Researcher: The target is a bacterial DUF2513 domain-containing protein.

Target sequence: MICDLNLIRKLILAVEAGPTGYVQDEIEINGYSEEQIGYHAYLLINAGLANGIDVTTIADTSPQWTILHLTSAGHDFADAARDESIWQKATGIAKEKAGNVTLDVMKQILIHLINKTLGFDDS

Starting minibinder: QPLKAVMKRLRRNAKDAEDLYNSFRRALEDVGEVFGLDEAKDLIDEVDEKYKEIFGPSDDFEEFFDFAEKIKDKADDAIAQ

The two are predicted to dock like this:
Amino acid sequence: MICDLNLIRKLILAVEAGPTGYVQDEIEINGYSEEQIGYHAYLLINAGLANGIDVTTIADTSPQWTILHLTSAGHDFADAARDESIWQKATGIAKEKAGNVTLDVMKQILIHLINKTLGFDDS
Amino acid sequence: QPLKAVMKRLRRNAKDAEDLYNSFRRALEDVGEVFGLDEAKDLIDEVDEKYKEIFGPSDDFEEFFDFAEKIKDKADDAIAQ
Repeated sequence: MICDLNLIRKLILAVEAGPTGYVQDEIEINGYSEEQIGYHAYLLINAGLANGIDVTTIADTSPQWTILHLTSAGHDFADAARDESIWQKATGIAKEKAGNVTLDVMKQILIHLINKTLGFDDS
Repeated sequence: QPLKAVMKRLRRNAKDAEDLYNSFRRALEDVGEVFGLDEAKDLIDEVDEKYKEIFGPSDDFEEFFDFAEKIKDKADDAIAQ
């Protein structure tokens, strides 16, 4: 299953928007199946952006996880992803440079764009 | 209730009582690690003992699920402490 960055964005923002430090119920995202959401939760956890619980059963055809909370890196990612202009710029860069868009590439691009916006150059 | 999503997923997707047991048992191990809960070990022991009671041809998913819900409530309460 290919990483759908639209789902990544919606999922991480939904986790952050919750009223509690730990997610208290399932997260549903309109237009995406349970399998897609569970797999993208796995991708976020595997990338170090979230912590959660493996809920993969014997019949599942992909890794399935449920998210409990974001990590510090996850919050940084969500902050960058919330800005539509920054997000669209980052996805454009990722597709041009990488050919396929991966979560690790997006993390690095978003960190770079946020640092640039805040005036934190590496010079 | 941090484990509510776990129970909903397992109810829908676990194939039988054995799959539910293995998946729920693993989820409790993850809870022990994520939340640092010493109680997770005792809860896993309770789950193991209940599964032995149901042991046989496989098939009381609902009885095991109802038991797992009680263990989930204990785990959620411990997390809240």

Modeller: Every structure and binding outcome here comes from prediction, not measurement.

Researcher: Does the variant with L3F and R26V improve binding?

Modeller: No, a large regression is predicted, with no reliable placement on the target. The binder's Leu3 only grazes target Ile53, but its Arg26 forms a salt bridge with target Asp54 and a hydrogen bond to the Thr56 backbone. Valine can do neither, which may explain the loss, though L3F could contribute.

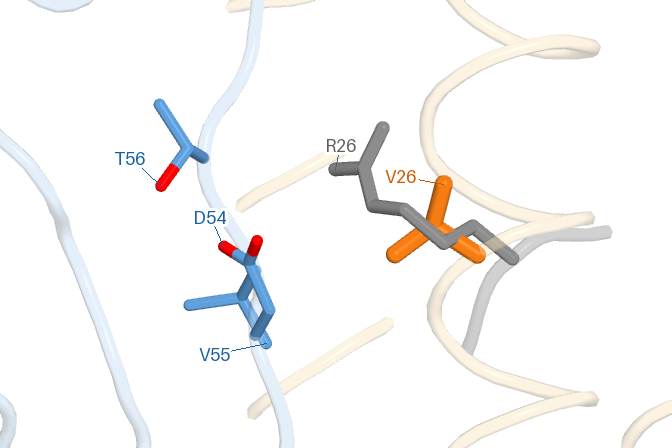
R26V beside target Asp54, Val55 and Thr56, with the old side chain gray, the new one orange and target residues blue. Each close-up shows one of several predicted models, with close polar atoms joined by dashes; the text counts only contacts that most of the models share.

Researcher: What's the likely effect of D19S with F35I?

Modeller: Likely a loss in binding. In the binder's second helix, Asp19 packs against target Thr57 and Ile58 and hydrogen-bonds to the Ile58 backbone, whereas serine hardly reaches them. Binder Phe35 rests on target Tyr22 and Leu68, while isoleucine finds no lasting contact. Either shortened side chain could be responsible.

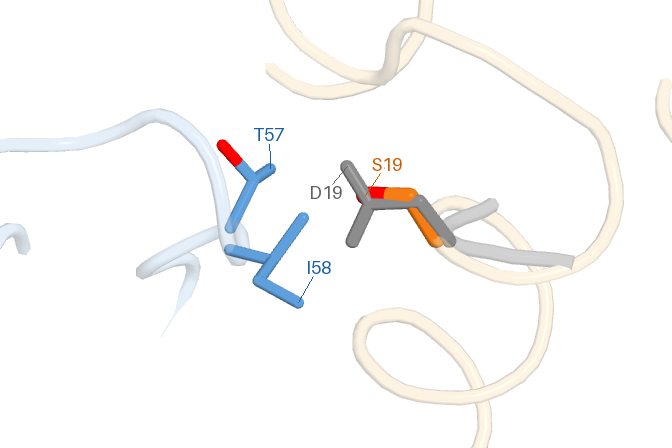
D19S beside target Thr57 and Ile58.

Researcher: Is binding gained or reduced with P2K and F35K?

Modeller: Sharply reduced in the prediction, which gives no dependable complex. Binder Pro2 and Phe35 both lie against target Tyr22. Charged, flexible lysines probably suit that aromatic surface poorly, but their effects can't be separated.

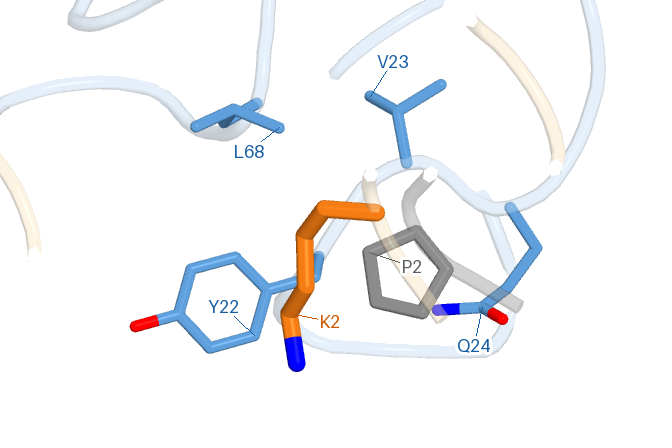
P2K beside target Tyr22, Val23, Gln24 and Leu68.

Researcher: Rate A5T as a modification to binding.

Modeller: Harmful, most likely, and the binder's placement becomes uncertain. Its Ala5, in the first helix, sits against target Asp25 and Glu26. I infer that the spot favors a small side chain over branched threonine.

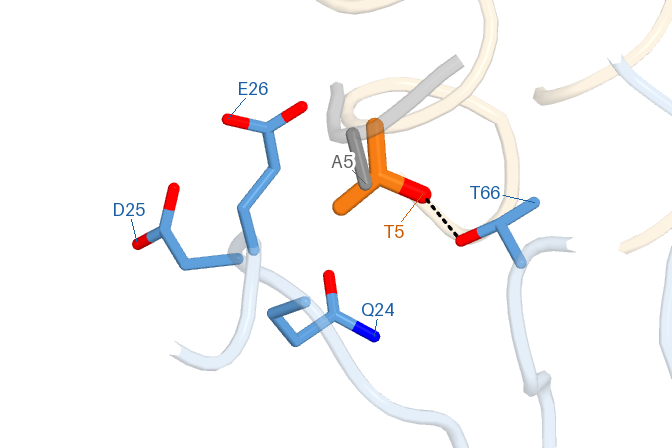
A5T beside target Gln24, Asp25, Glu26 and Thr66.

Researcher: Would K4A with K8R leave binding unaffected?

Modeller: No, predicted binding drops. Both binder lysines form salt bridges with target Asp25. Arg8 keeps its bridge but loses the packing on target Glu26, and Ala4 merely brushes target Gln24. Removing a positive charge beside this acidic loop is a plausible cause, though untested alone.

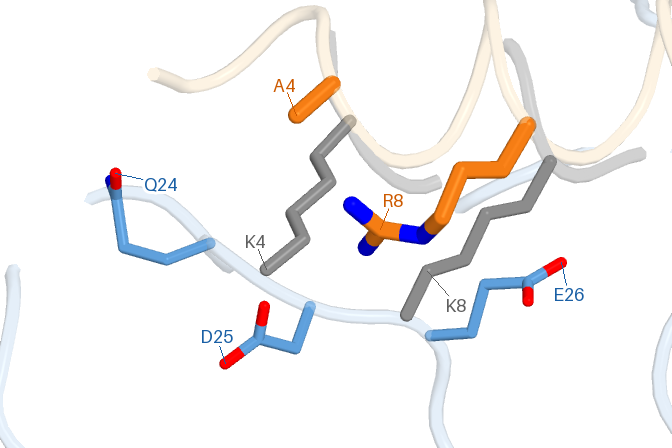
K8R and K4A beside target Gln24, Asp25 and Glu26.

Researcher: If we introduce R9Y, should we expect the binder to improve?

Modeller: Yes, improvement is expected, and this becomes the best design so far. Binder Arg9, in the first helix, packs against target Glu34, Val55 and Gln64, with a salt bridge to Glu34 and a hydrogen bond to Gln64. Tyrosine gives up those bonds, keeps the packing and hydrogen-bonds to target Asp60. A rigid ring with a polar tip seems to suit this partly hydrophobic, partly acidic site.

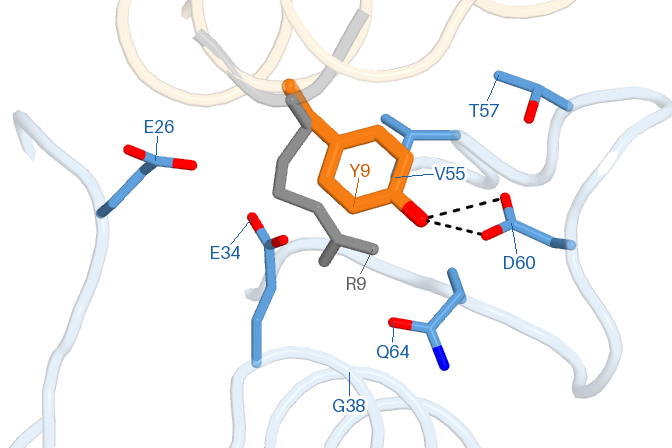
R9Y among target Glu34, Val55, Asp60 and Gln64.

Researcher: Does adding S23V and V34M represent an improvement?

Modeller: Yes, a predicted improvement, so both are carried forward. Binder Ser23 scarcely meets the target, whereas valine packs against target Val55 and Thr57, plausibly covering more nonpolar surface. Binder Met34 rests on target Leu68, as valine did. Nearby, binder Arg26 gains a hydrogen bond to the target's Asp54 backbone, while binder Asp30 loses its own, along with its packing on target Ile53. Neither edit can claim the gain alone.

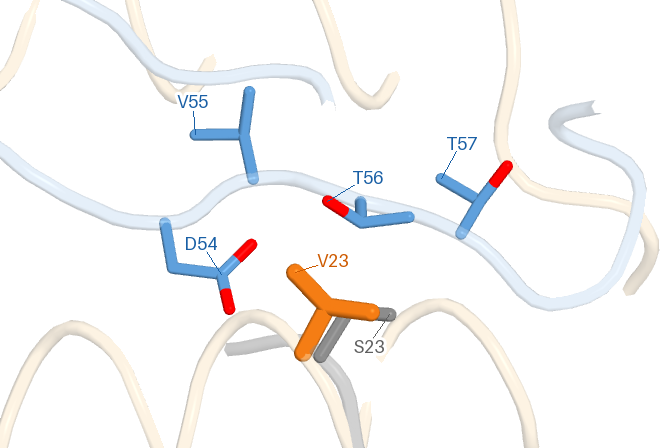
S23V beside target Asp54, Val55, Thr56 and Thr57.

Researcher: What is A5I likely to do?

Modeller: Likely weaken binding. Binder Ala5 now touches target Asp25, Glu26 and Thr66. Isoleucine trades Glu26 for target Val23 and Gln24, but binder Lys4 loses its salt bridge to target Asp25, and binder Gln1 its backbone hydrogen bond to target Gln24. As with threonine, extra bulk seems to disturb the fit.

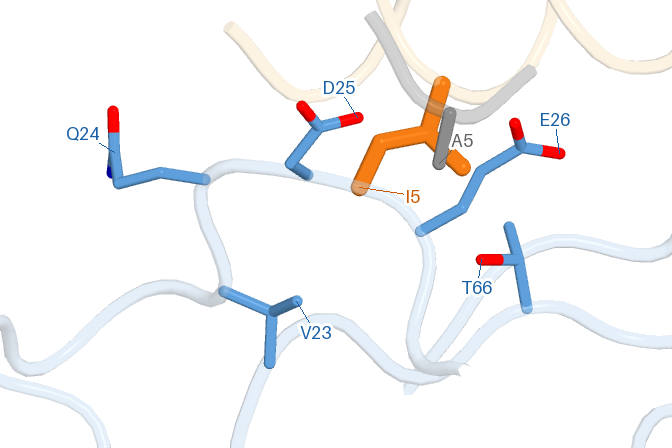
A5I beside target Val23, Gln24, Asp25, Glu26 and Thr66.

Researcher: Do Q1A and D19N gain or reduce binding?

Modeller: They reduce it, by prediction. At the binder's tip, Ala1 lacks the backbone hydrogen bond to target Gln24. Binder Asn19 still touches target Ile58, but loses the bond to its backbone and the packing on Thr57. Asparagine is close to aspartate in size, so charge may matter, although Q1A clouds that reading.

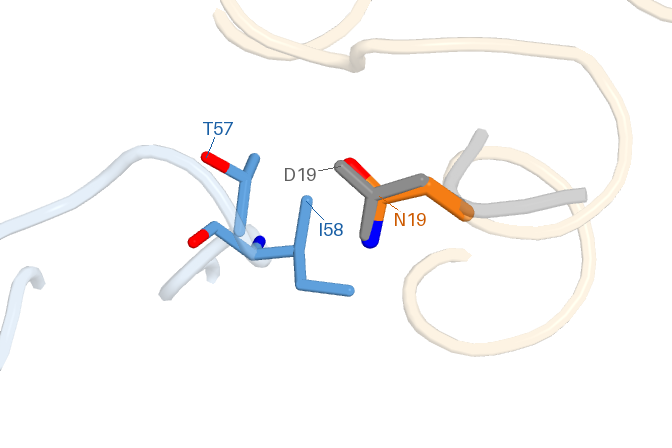
D19N beside target Thr57 and Ile58.

Researcher: How would you rate N13H with D30T?

Modeller: Beneficial, most likely, and both join the best design so far. Like asparagine, binder His13 hydrogen-bonds to target Glu34 and, through a backbone contact, to Thr57, and it adds packing against Glu34. Binder Asp30 has no stable partner by this stage, while threonine packs against target Ile53. Both plausibly add snug contact without sacrificing a bond, and either could drive the gain.

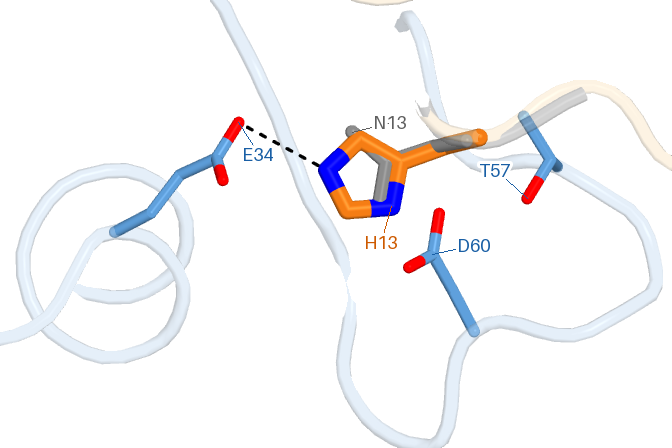
N13H beside target Glu34, Thr57 and Asp60.

Researcher: Is it true that P2K with R26L leaves binding unaffected?

Modeller: No, predicted binding drops steeply, and no convincing arrangement emerges. Binder Pro2 now only skims the target, while Arg26 holds target Asp54 through a salt bridge and bonds to the Asp54 and Thr56 backbones. Leucine can't replace those polar links, though P2K also appears in an earlier large loss.

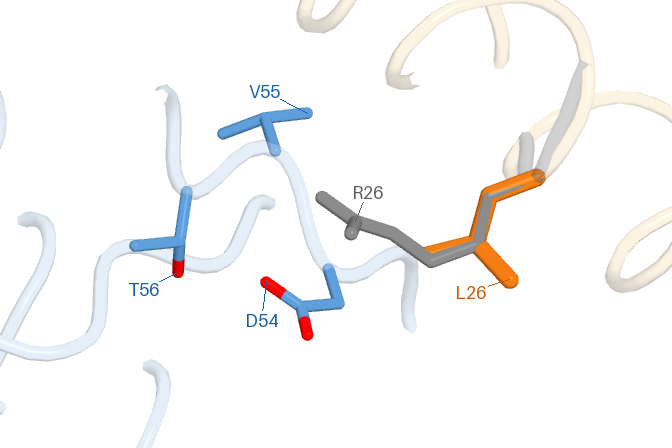
R26L beside target Asp54, Val55 and Thr56, with the variant laid onto the earlier design's pose.

Researcher: Should we expect improvement from D19R?

Modeller: No, expect a large decline from this edit alone. Binder Arg19 only grazes target Ile58 and Ala59, losing aspartate's packing and backbone hydrogen bond. The binder's first helix also loses packing on target Asp25 and Glu26. Aspartate probably accepts a bond from a backbone NH, which arginine's side chain cannot do.

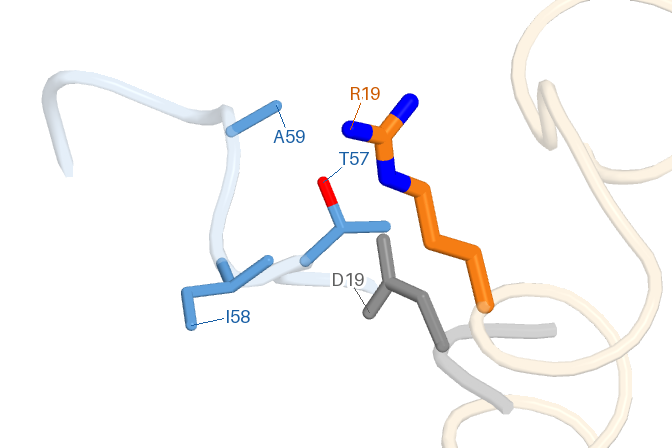
D19R beside target Thr57, Ile58 and Ala59.

Researcher: Is the variant with R12H and D19H an improvement?

Modeller: No, a major regression is predicted. Binder Arg12 forms salt bridges with target Glu26 and Glu34, whereas the shorter, mostly neutral histidine only packs on and hydrogen-bonds to Glu26. Binder His19 keeps target Thr57 but lets go of Ile58, and binder Lys4 loses its salt bridge. Both edits remove polar links, so both are suspects.

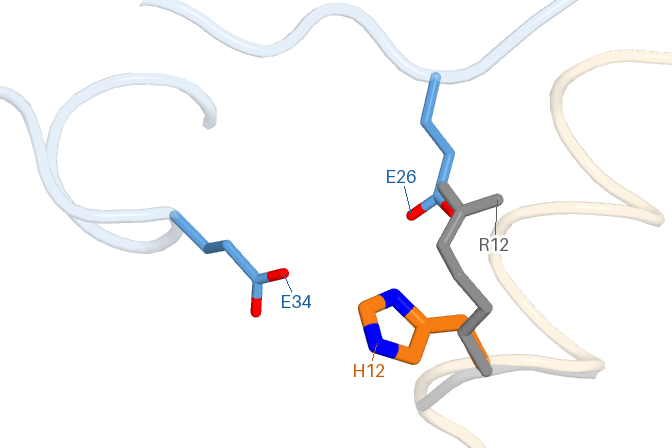
R12H beside target Glu26 and Glu34, with the old binder laid onto the new pose.

Researcher: What's the likely effect of Y9L with R12S?

Modeller: Likely a heavy loss. Binder Leu9 keeps target Val55 and touches Glu26, but gives up tyrosine's contacts with Glu34, Gln64 and Asp60. Binder Ser12 hardly reaches target Glu26, and arginine's salt bridges vanish. Together they seem to leave this acidic patch short of partners.

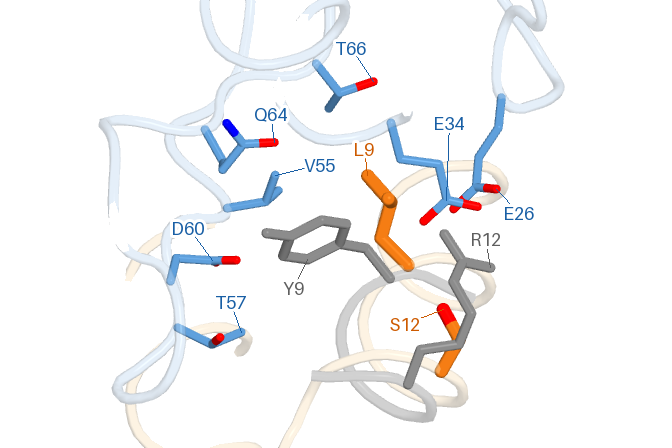
Y9L and R12S near target Glu26, Glu34, Val55, Asp60 and Gln64.

Researcher: Is binding gained or reduced with D19L?

Modeller: Greatly reduced, according to the prediction. Binder Leu19 packs against target Ile58 but cannot hydrogen-bond to its backbone. Binder His13 also loses its bond to target Thr57, and binder Lys15 its contact with Ile58. Hydrophobic contact apparently can't substitute for aspartate's polar grip on this loop.

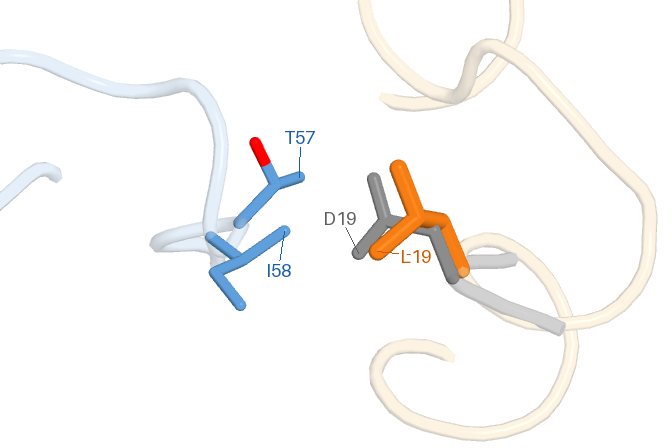
D19L beside target Thr57 and Ile58.

Researcher: Rate H13K together with D19Y.

Modeller: Very harmful, most likely. Binder Lys13 gains a salt bridge with target Glu34 but lacks histidine's backbone bond to Thr57. Binder Tyr19 touches only target Thr57, and binder Lys4 again parts from target Asp25. Losing Asp19 could be enough to explain this, so lysine's own effect is unclear.

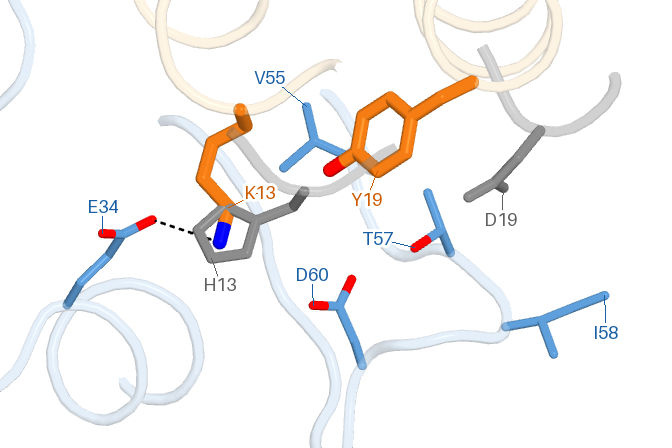
H13K and D19Y near target Glu34, Thr57 and Ile58.

Researcher: Would binding be unaffected by Y9D with D19S?

Modeller: No, it is predicted to fall a long way. Binder Asp9 retains target Val55, but loses tyrosine's other contacts and puts a negative charge near target Glu26. Binder Ser19 makes no persistent contact. Repulsion and the lost hold on target Ile58 probably both contribute.

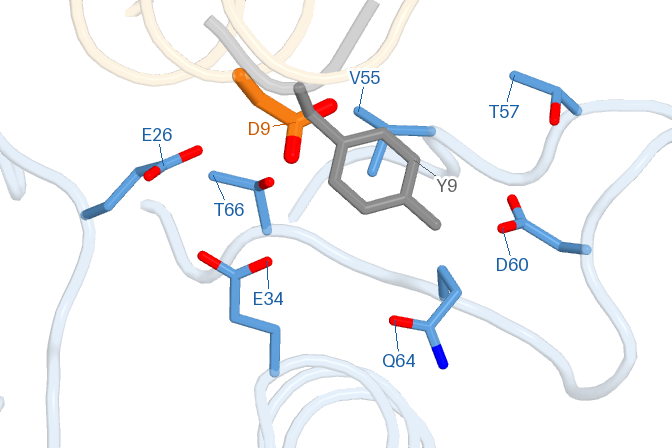
Y9D near target Glu26, Glu34, Val55 and Asp60.

Researcher: If we introduce P2W and Y9D, should the binder improve?

Modeller: No, expect a severe decline, with no trustworthy placement. Aspartate at binder position 9 again removes the ring and brings negative charge to an acidic site. Tryptophan adds bulk where binder Pro2 only skims target Tyr22 and its neighbors. Without a reliable complex, contacts can't apportion the loss.

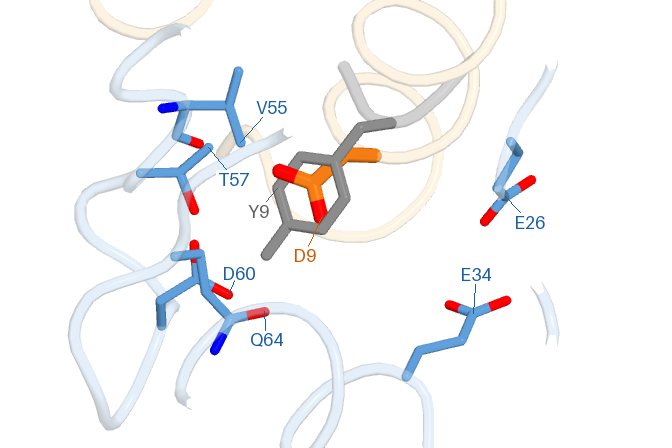
Y9D among target Glu26, Glu34, Val55, Thr57, Asp60 and Gln64.

Researcher: Which design is best overall?

Modeller: The one carrying R9Y, N13H, S23V, D30T and V34M. It is predicted to bind far better than the start, with a confidently modelled interface.

Final sequence: QPLKAVMKYLRRHAKDAEDLYNVFRRALETVGEMFGLDEAKDLIDEVDEKYKEIFGPSDDFEEFFDFAEKIKDKADDAIAQ

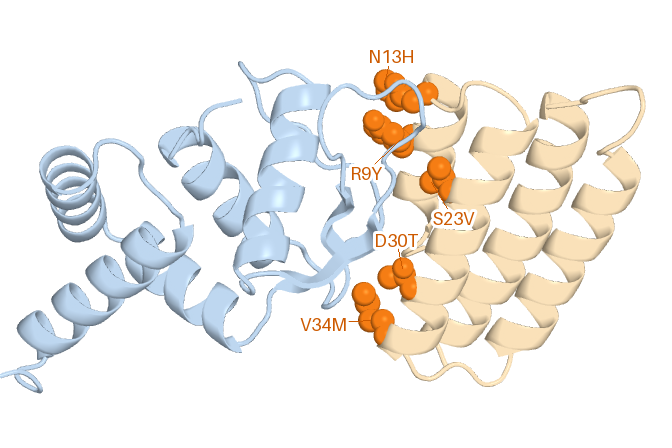
The final complex, with the target pale blue, the binder pale orange and side chains that differ from the start as orange spheres.

Researcher: What does this target want from a binder?

Modeller: The predictions favor positive side chains on the first helix, with binder Lys4 and Lys8 facing target Asp25, and Arg12 spanning target Glu26 and Glu34. Binder position 5 should stay small, and position 9 favors tyrosine, which covers target Val55 and reaches Asp60. Binder His13 supplies both packing and a hydrogen bond to target Glu34.

On the second helix, they favor binder Asp19 and Arg26 bonding to the target's backbone between Asp54 and Ile58. Nonpolar packing completes the interface: binder Val6 and Val23 on target Val55, binder Thr30 and Val31 on target Ile53, and binder Met34 and Phe35 on target Leu68, with Phe35 also on Tyr22.

The clearest things to avoid, on these predictions, are replacing binder Asp19 and enlarging Ala5, since each hurts as a lone edit. Paired edits also argue, less directly, against negative charge at binder position 9, nonpolar replacements for Arg26, and giving up Pro2, Lys4, Arg12 or Phe35.